# Mutating a minibinder against ribosomal protein uS4

The starting design is a helical, 67-residue minibinder that rests its first and third helices and its tail loop against bacterial small ribosomal subunit protein uS4.

Target sequence: MARNTDPVCKMCRRDQMKLYLKGDRCFGPKCPIDKQKPPPGMHGLRRSKTSEYGIRLREKQKLKRFYGVLEAQFRRYYGLATKAVGNTGEQLLSILERRLDNVVHRLGFAVNRTSARQMVSHGHILVNGVKCDIASMLVKPGDVIKVKTRDSSLKMARDTLAKGTVRIPDFLELTGTQDQPEGRMNRTPTRQDVDERITDIREQLIIEIATR

Starting design: DDEYYRRVRDWIRRIADFFFLDDDDLRRWLRRLRRARGDDRAMDREVDRFQRWLRRQDPEYAEFFNQ

This is the structural model for those sequences.
Amino acid sequence: MARNTDPVCKMCRRDQMKLYLKGDRCFGPKCPIDKQKPPPGMHGLRRSKTSEYGIRLREKQKLKRFYGVLEAQFRRYYGLATKAVGNTGEQLLSILERRLDNVVHRLGFAVNRTSARQMVSHGHILVNGVKCDIASMLVKPGDVIKVKTRDSSLKMARDTLAKGTVRIPDFLELTGTQDQPEGRMNRTPTRQDVDERITDIREQLIIEIATR
Amino acid sequence: DDEYYRRVRDWIRRIADFFFLDDDDLRRWLRRLRRARGDDRAMDREVDRFQRWLRRQDPEYAEFFNQ
């Protein structure tokens, strides 16, 4: 198209991602994603609208991937956040930090959230002395989280704690020993308590499309 | 004895609130727990049965247990 010398590439610049509409050229250095070309005009309105939605959707997916939640769980937590007092985005992040699998990880009982989730789902975690295999369940202030004293999950928790490399966030506290790993949630987490690996998340953008 | 019963009861109520369980279902499970009162192993079995039952109530609930 004459006005749009690279009409397909203008779409890629609007979305700031490769759409691969030009085949081999998209893999080479001539792709405008590697060049400083301005966003396109009239197509930019449609692509800008999609780009705005696309930016918000990517932010939502980033948050979901970080905490390991799918859409049904996300919608449940979003609903809880809208009913809570305060900023919905900050409440959503606080709720996600309260997930049992996240708490198990941040207490240093597992090296990552995937391992923590497996530890919960396999019945190795007690909440206030009661076995809980629901990784999505929310911990609240005063709850005591304990690793049961059998199998490889106990060894993993002990080995992780023994390394001494886990920084325990201020809303949590270790109250047990390596032989009896135990922790407690002292207070509701705030926005400042959010894991530093995702603290740059733009929760307001997520709230704007949360149910879509 | 009674302390563990109260913790299990409160836990079941927290789960029921989180999943928006019907009052009839909650009352049924609390009744089952009451029959196990005084027997920690029986109460543990009721907790396991409750969580297994919950997984089967809705395909979306499986998402909360399997992810």

All structures and effects on binding described here come from computation, not experiment. Residues numbered up to 67 below are the binder's, and higher numbers are the target's.

On helix 1, Trp11, Ile15, Phe18 and Phe19 cover a hydrophobic patch that includes target Val130, Ile134 and Met137, while Arg14 pairs with Asp143. On helix 3, Asp48 and Arg55 form salt bridges with target Lys131 and Asp133. Each round is compared with the reference, the best design so far.

## Round 1: R55H and E60F

Arg55 pairs with target Asp133, and loop residue Glu60 lies against Ala72. With both replaced, the variant ranks far worse and has no reliable pose. Losing the salt bridge is a plausible cause, though the two mutations cannot be separated.

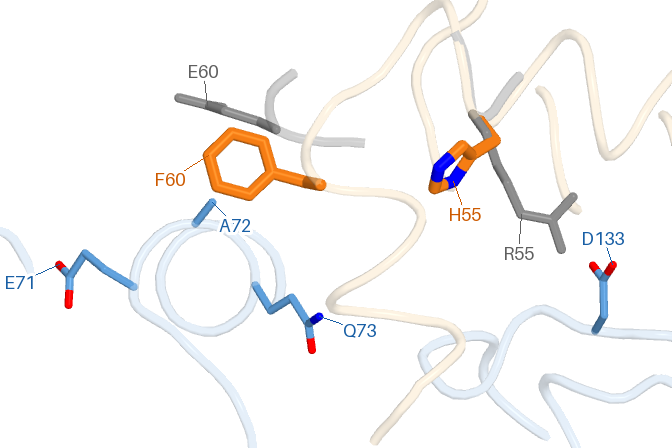
E60F and R55H near target Ala72 and Asp133, with old side chains gray, new ones orange and target residues blue. In every panel, a dashed line is a polar contact in that particular model; the text follows the consensus of the predictions, so the two can differ.

## Round 2: R55N and Y61E

Arg55, the partner of target Asp133, now changes alongside Tyr61, a loop residue with no steady target contact. Computed binding drops sharply. The binder cannot be placed confidently, perhaps because short, neutral asparagine cannot replace the charge pair.

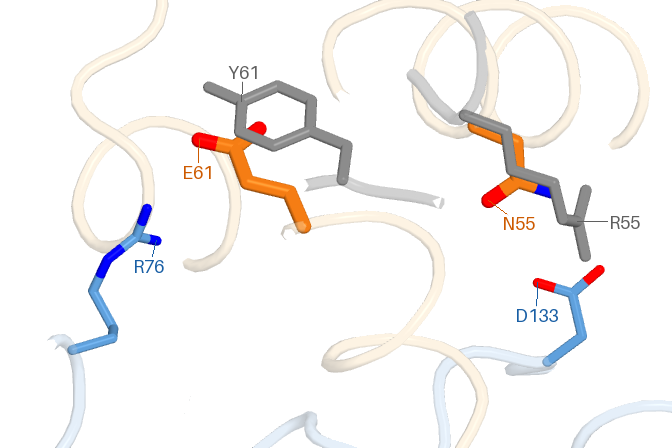
Y61E and R55N with target Arg76 and Asp133.

## Round 3: F65H

Phe65, in the tail, only grazes target Ser121. Histidine here outperforms it in silico, and the variant becomes the reference. His65 lightly touches both Ser121 and Asp133. A smaller, polar ring may suit these polar neighbors, but such faint contacts explain little.

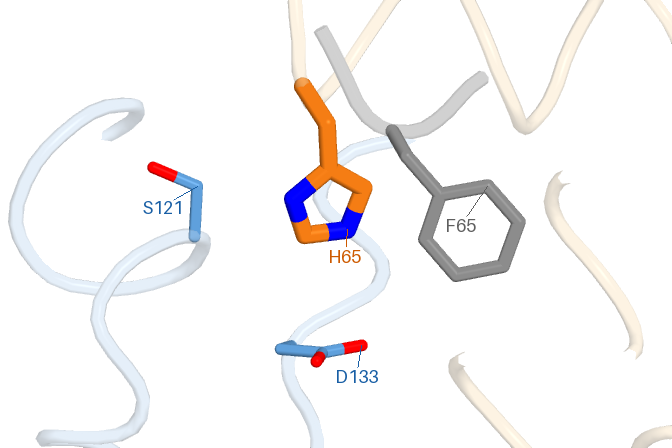
F65H beside target Ser121 and Asp133.

## Round 4: R7A and F64Y

Arg7 on helix 1 brushes target Asn128 and Val130, while Phe64 in the tail rests on Gln73, Arg117 and Ser136. The pair of mutations is predicted to strengthen binding, and both carry forward.

Ala7 keeps the same light contacts. Tyr64 settles against target Val69, Leu70 and Gln73 and hydrogen-bonds to the Leu70 backbone. The new bond may help, as may removing a long, charged side chain at position 7.

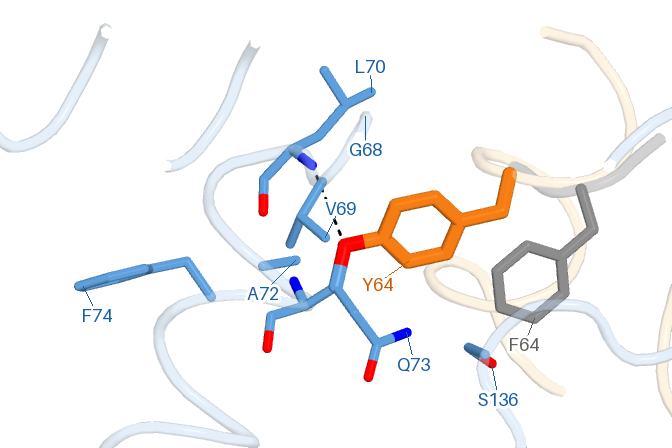
F64Y among target Val69, Leu70, Gln73 and Ser136.

## Round 5: F18H and Q67R

Phe18 lies against target Arg76, Tyr77, Ser136 and Leu138, and the terminal Gln67 hydrogen-bonds to Arg117. Computed binding is essentially unchanged, so the reference stays.

His18 hydrogen-bonds to the side chain and backbone of target Ser136 and touches Met137, while Arg67 brings positive charge near Arg117. Favorable bonding and repulsion may cancel.

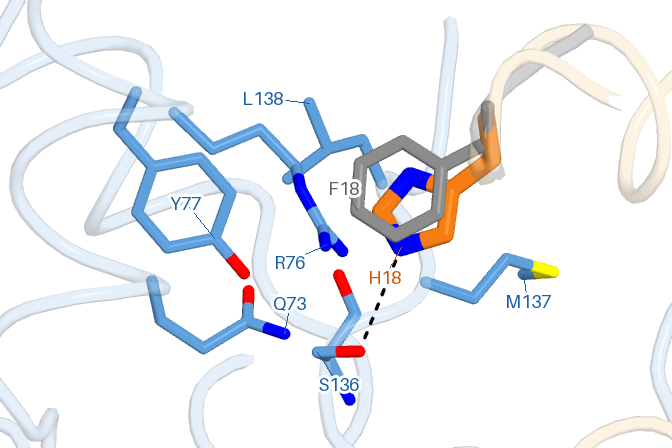
F18H with target Arg76, Ser136, Met137 and Leu138.

## Round 6: F19E and Y64N

Phe19 contacts target Arg76 and Ile134, and Tyr64 occupies the site around Leu70. The modelled interaction gets much weaker.

Glu19 gains a salt bridge to target Arg76 but gives up Ile134. Asn64 leaves the Leu70 site and makes a backbone hydrogen bond to Arg117. These polar contacts apparently do not repay the lost aromatic packing.

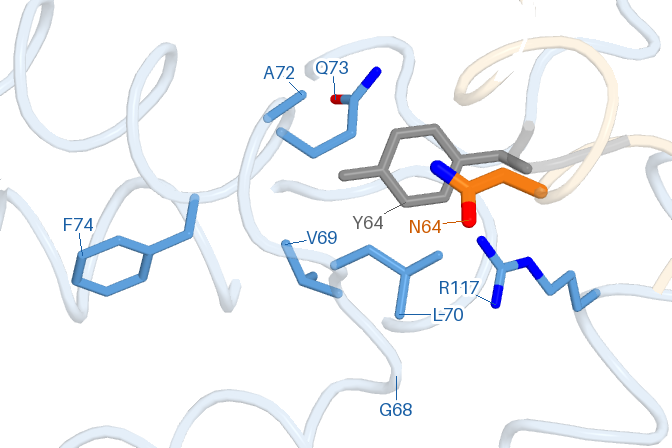
Y64N near target Val69, Leu70, Gln73 and Arg117.

## Round 7: A7F and F18R

Ala7 skims target Asn128 and Val130, while Phe18 sits among Arg76, Tyr77, Ser136 and Leu138. This variant underperforms the reference in silico.

The pose shifts, with Phe7 on target Val130 and Arg18 pairing with Asp143 close to the like-charged Lys140. Binder Val8 and Trp11 lose some packing, and Arg14 loses its bond to the Leu138 backbone. The new side chains may pull helix 1 out of a better seat.

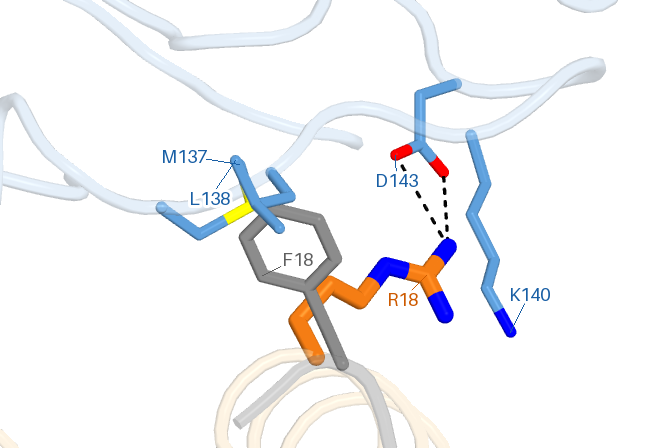
F18R with target Met137, Leu138, Lys140 and Asp143.

## Round 8: L54W and Q67M

Leu54 on helix 3 just reaches target Ile134, and Gln67 bonds to Arg117. Together the mutations are predicted to weaken binding greatly.

Trp54 presses against target Ile134, Met67 finds no lasting partner, and binder Phe18 loses contact with Ser136. Crowding by tryptophan or the lost hydrogen bond could contribute, but the contacts do not explain so large a drop.

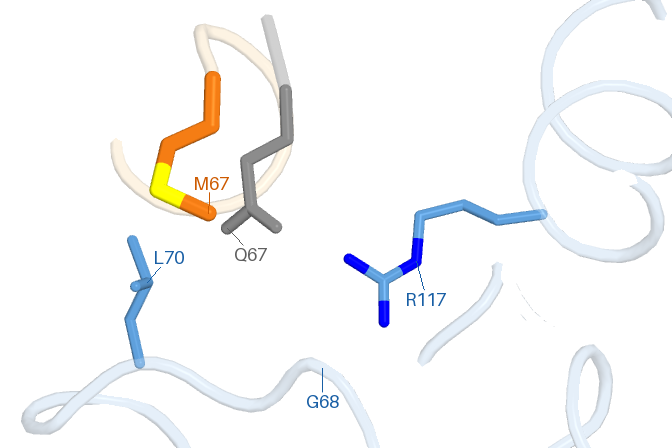
Q67M near target Gly68, Leu70 and Arg117.

## Round 9: Q51I and Y64H

Gln51 on helix 3 hydrogen-bonds to the target backbone at Lys131 and Asp133, as Tyr64 does at Leu70. The variant ranks far below the reference, and no dependable pose emerges. Isoleucine's side chain cannot form hydrogen bonds, which is a likely cost, although His64 may share responsibility.

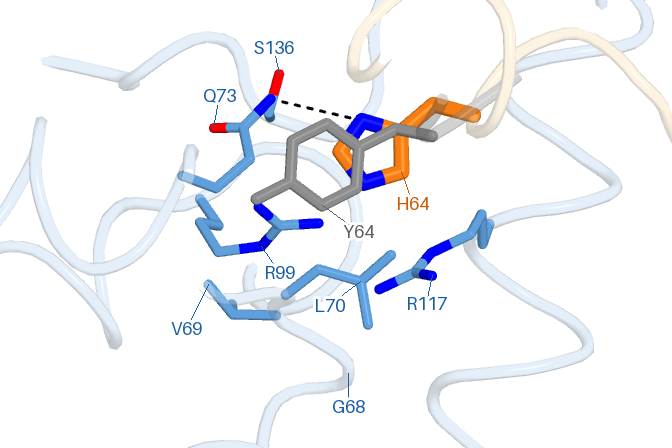
Y64H with target Val69, Leu70, Gln73 and Arg117.

## Round 10: R14M and R55M

Arg14 pairs with target Asp143 and bonds to the Leu138 backbone, while Arg55 pairs with Asp133. Computed binding falls steeply, leaving the binder's placement uncertain. Methionine is long but uncharged, so the loss of both salt bridges probably matters.

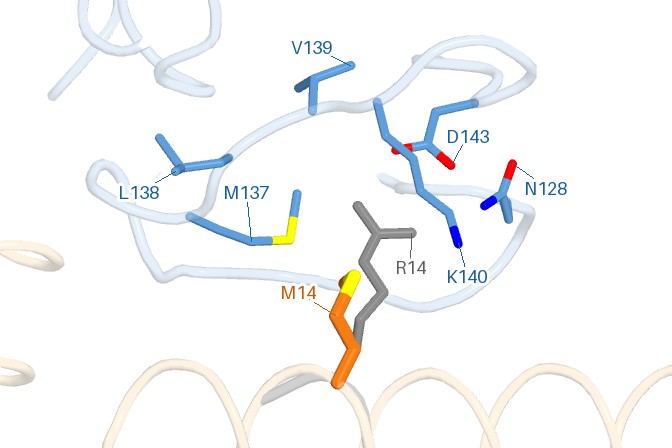
R14M beside target Leu138, Lys140 and Asp143.

## Round 11: A7R

Ala7, in faint contact with target Asn128 and Val130, reverts to arginine. The modelled interaction weakens.

Arg7 adds only a glancing contact with target Gly129, and neighboring Val8 comes off Val130. This single reversal shows that alanine contributes to the predicted gain, possibly by leaving Val8 room to pack.

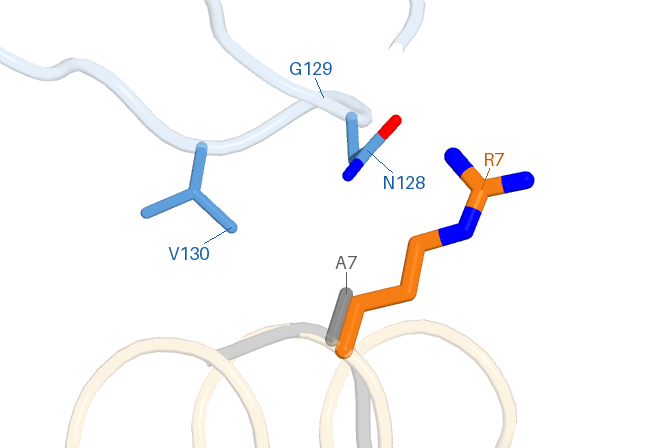
A7R near target Asn128, Gly129 and Val130.

## Round 12: F18Q and Y64N

Phe18 rests on target Arg76, Tyr77, Ser136 and Leu138, and Tyr64 on Val69, Leu70 and Gln73. The variant ranks better and becomes the reference.

Gln18 hydrogen-bonds to the target backbone at Ser136 and Leu138, while Asn64 has no steady contact. Binder Trp11 gains packing against Met137 and Gln51 against Ile134, although Phe19 loses Arg76 and Gln67 loses its bond to Arg117.

Glutamine's amide can both donate and accept hydrogen bonds, which plausibly suits exposed backbone. Neither mutation is tested alone, but the tolerance of Y64N here points to F19E as the likelier liability in round 6.

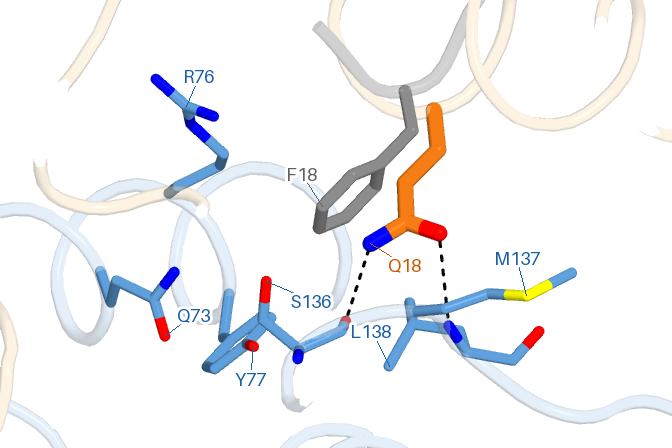
F18Q with target Arg76, Ser136, Met137 and Leu138.

## Round 13: N66E

Asn66 in the tail has no stable target partner. The variant ranks about level with the reference and is not kept. Glu66 finds no partner either, which probably explains the indifference.

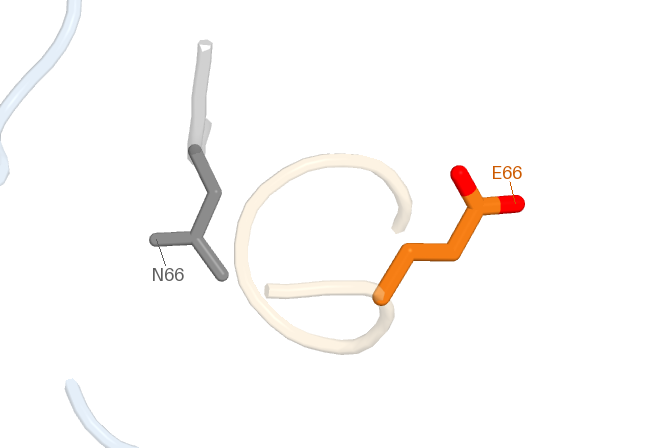
N66E, with no target residue close enough to draw.

## Round 14: E63D

Glu63, also in the tail, makes no steady target contact in the reference. Computed binding holds about constant, and glutamate stays. Asp63 keeps the charge and merely grazes target Leu70 and Arg117, apparently too lightly to matter.

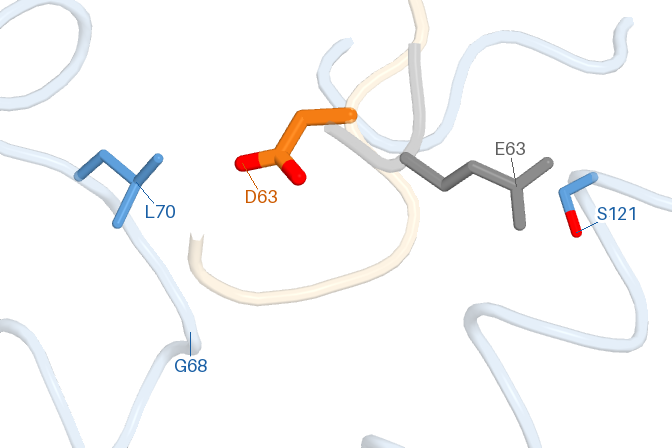
E63D near target Gly68, Leu70 and Ser121.

## Round 15: V47A and N66H

Val47 on helix 3 sits against target Val130, while Asn66 remains unengaged. The variant underperforms in silico and is set aside.

Ala47 no longer reaches the target, and His66 only brushes Arg117. Since position 66 tolerates glutamate, the lost valine packing is the more likely cause.

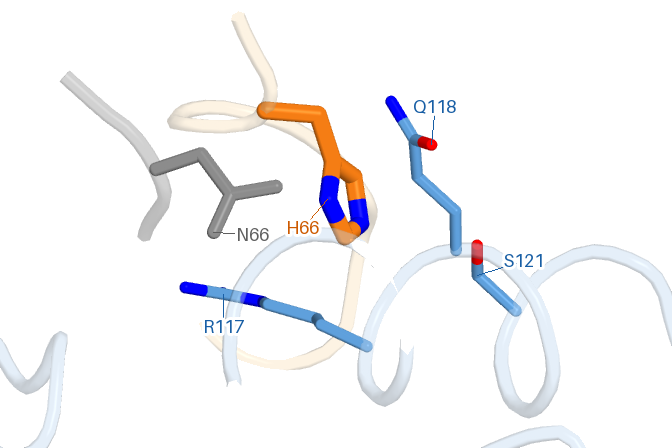
N66H with target Arg117, Gln118 and Ser121.

## The final design and what uS4 wants

The best design is the round 12 variant, which ranks far better than the start and differs from it by R7A, F18Q, F64N and F65H.

Final design: DDEYYRAVRDWIRRIADQFFLDDDDLRRWLRRLRRARGDDRAMDREVDRFQRWLRRQDPEYAENHNQ

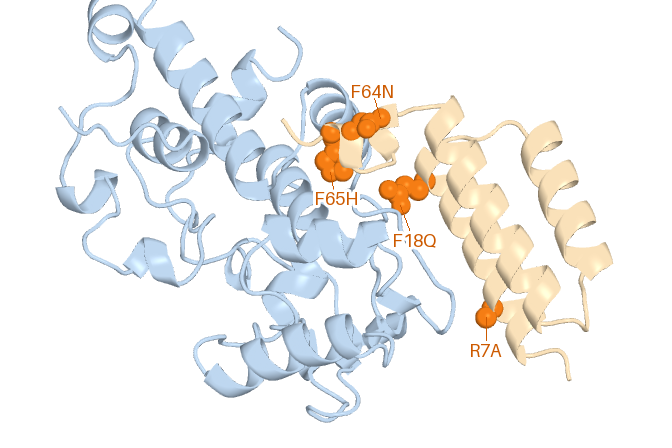
The final complex, with the target pale blue, the binder pale orange and side chains that differ from the start as orange spheres.

The predictions favor hydrophobic cover over target Val130, Cys132, Ile134 and Met137, supplied by binder Val8, Trp11, Ile15, Phe19, Val47 and Leu54. Around it they favor complementary charges: Arg14 facing target Asp143, Arg55 facing Asp133, and Asp48 facing Lys131. Glutamines at binder positions 18 and 51 bond to the target backbone. These assignments rest on modelled contacts and paired mutations.

Single mutations support alanine over arginine at position 7 and histidine over phenylalanine at 65, where the final model shows contact with target Leu70 and a hydrogen bond to Arg117. Positions 63 and 66 appear tolerant.

The predictions argue against removing the paired arginines, placing charge at 18 or 19, making 51 hydrophobic, shrinking 47 or enlarging 54, though each of these changes comes with a second mutation.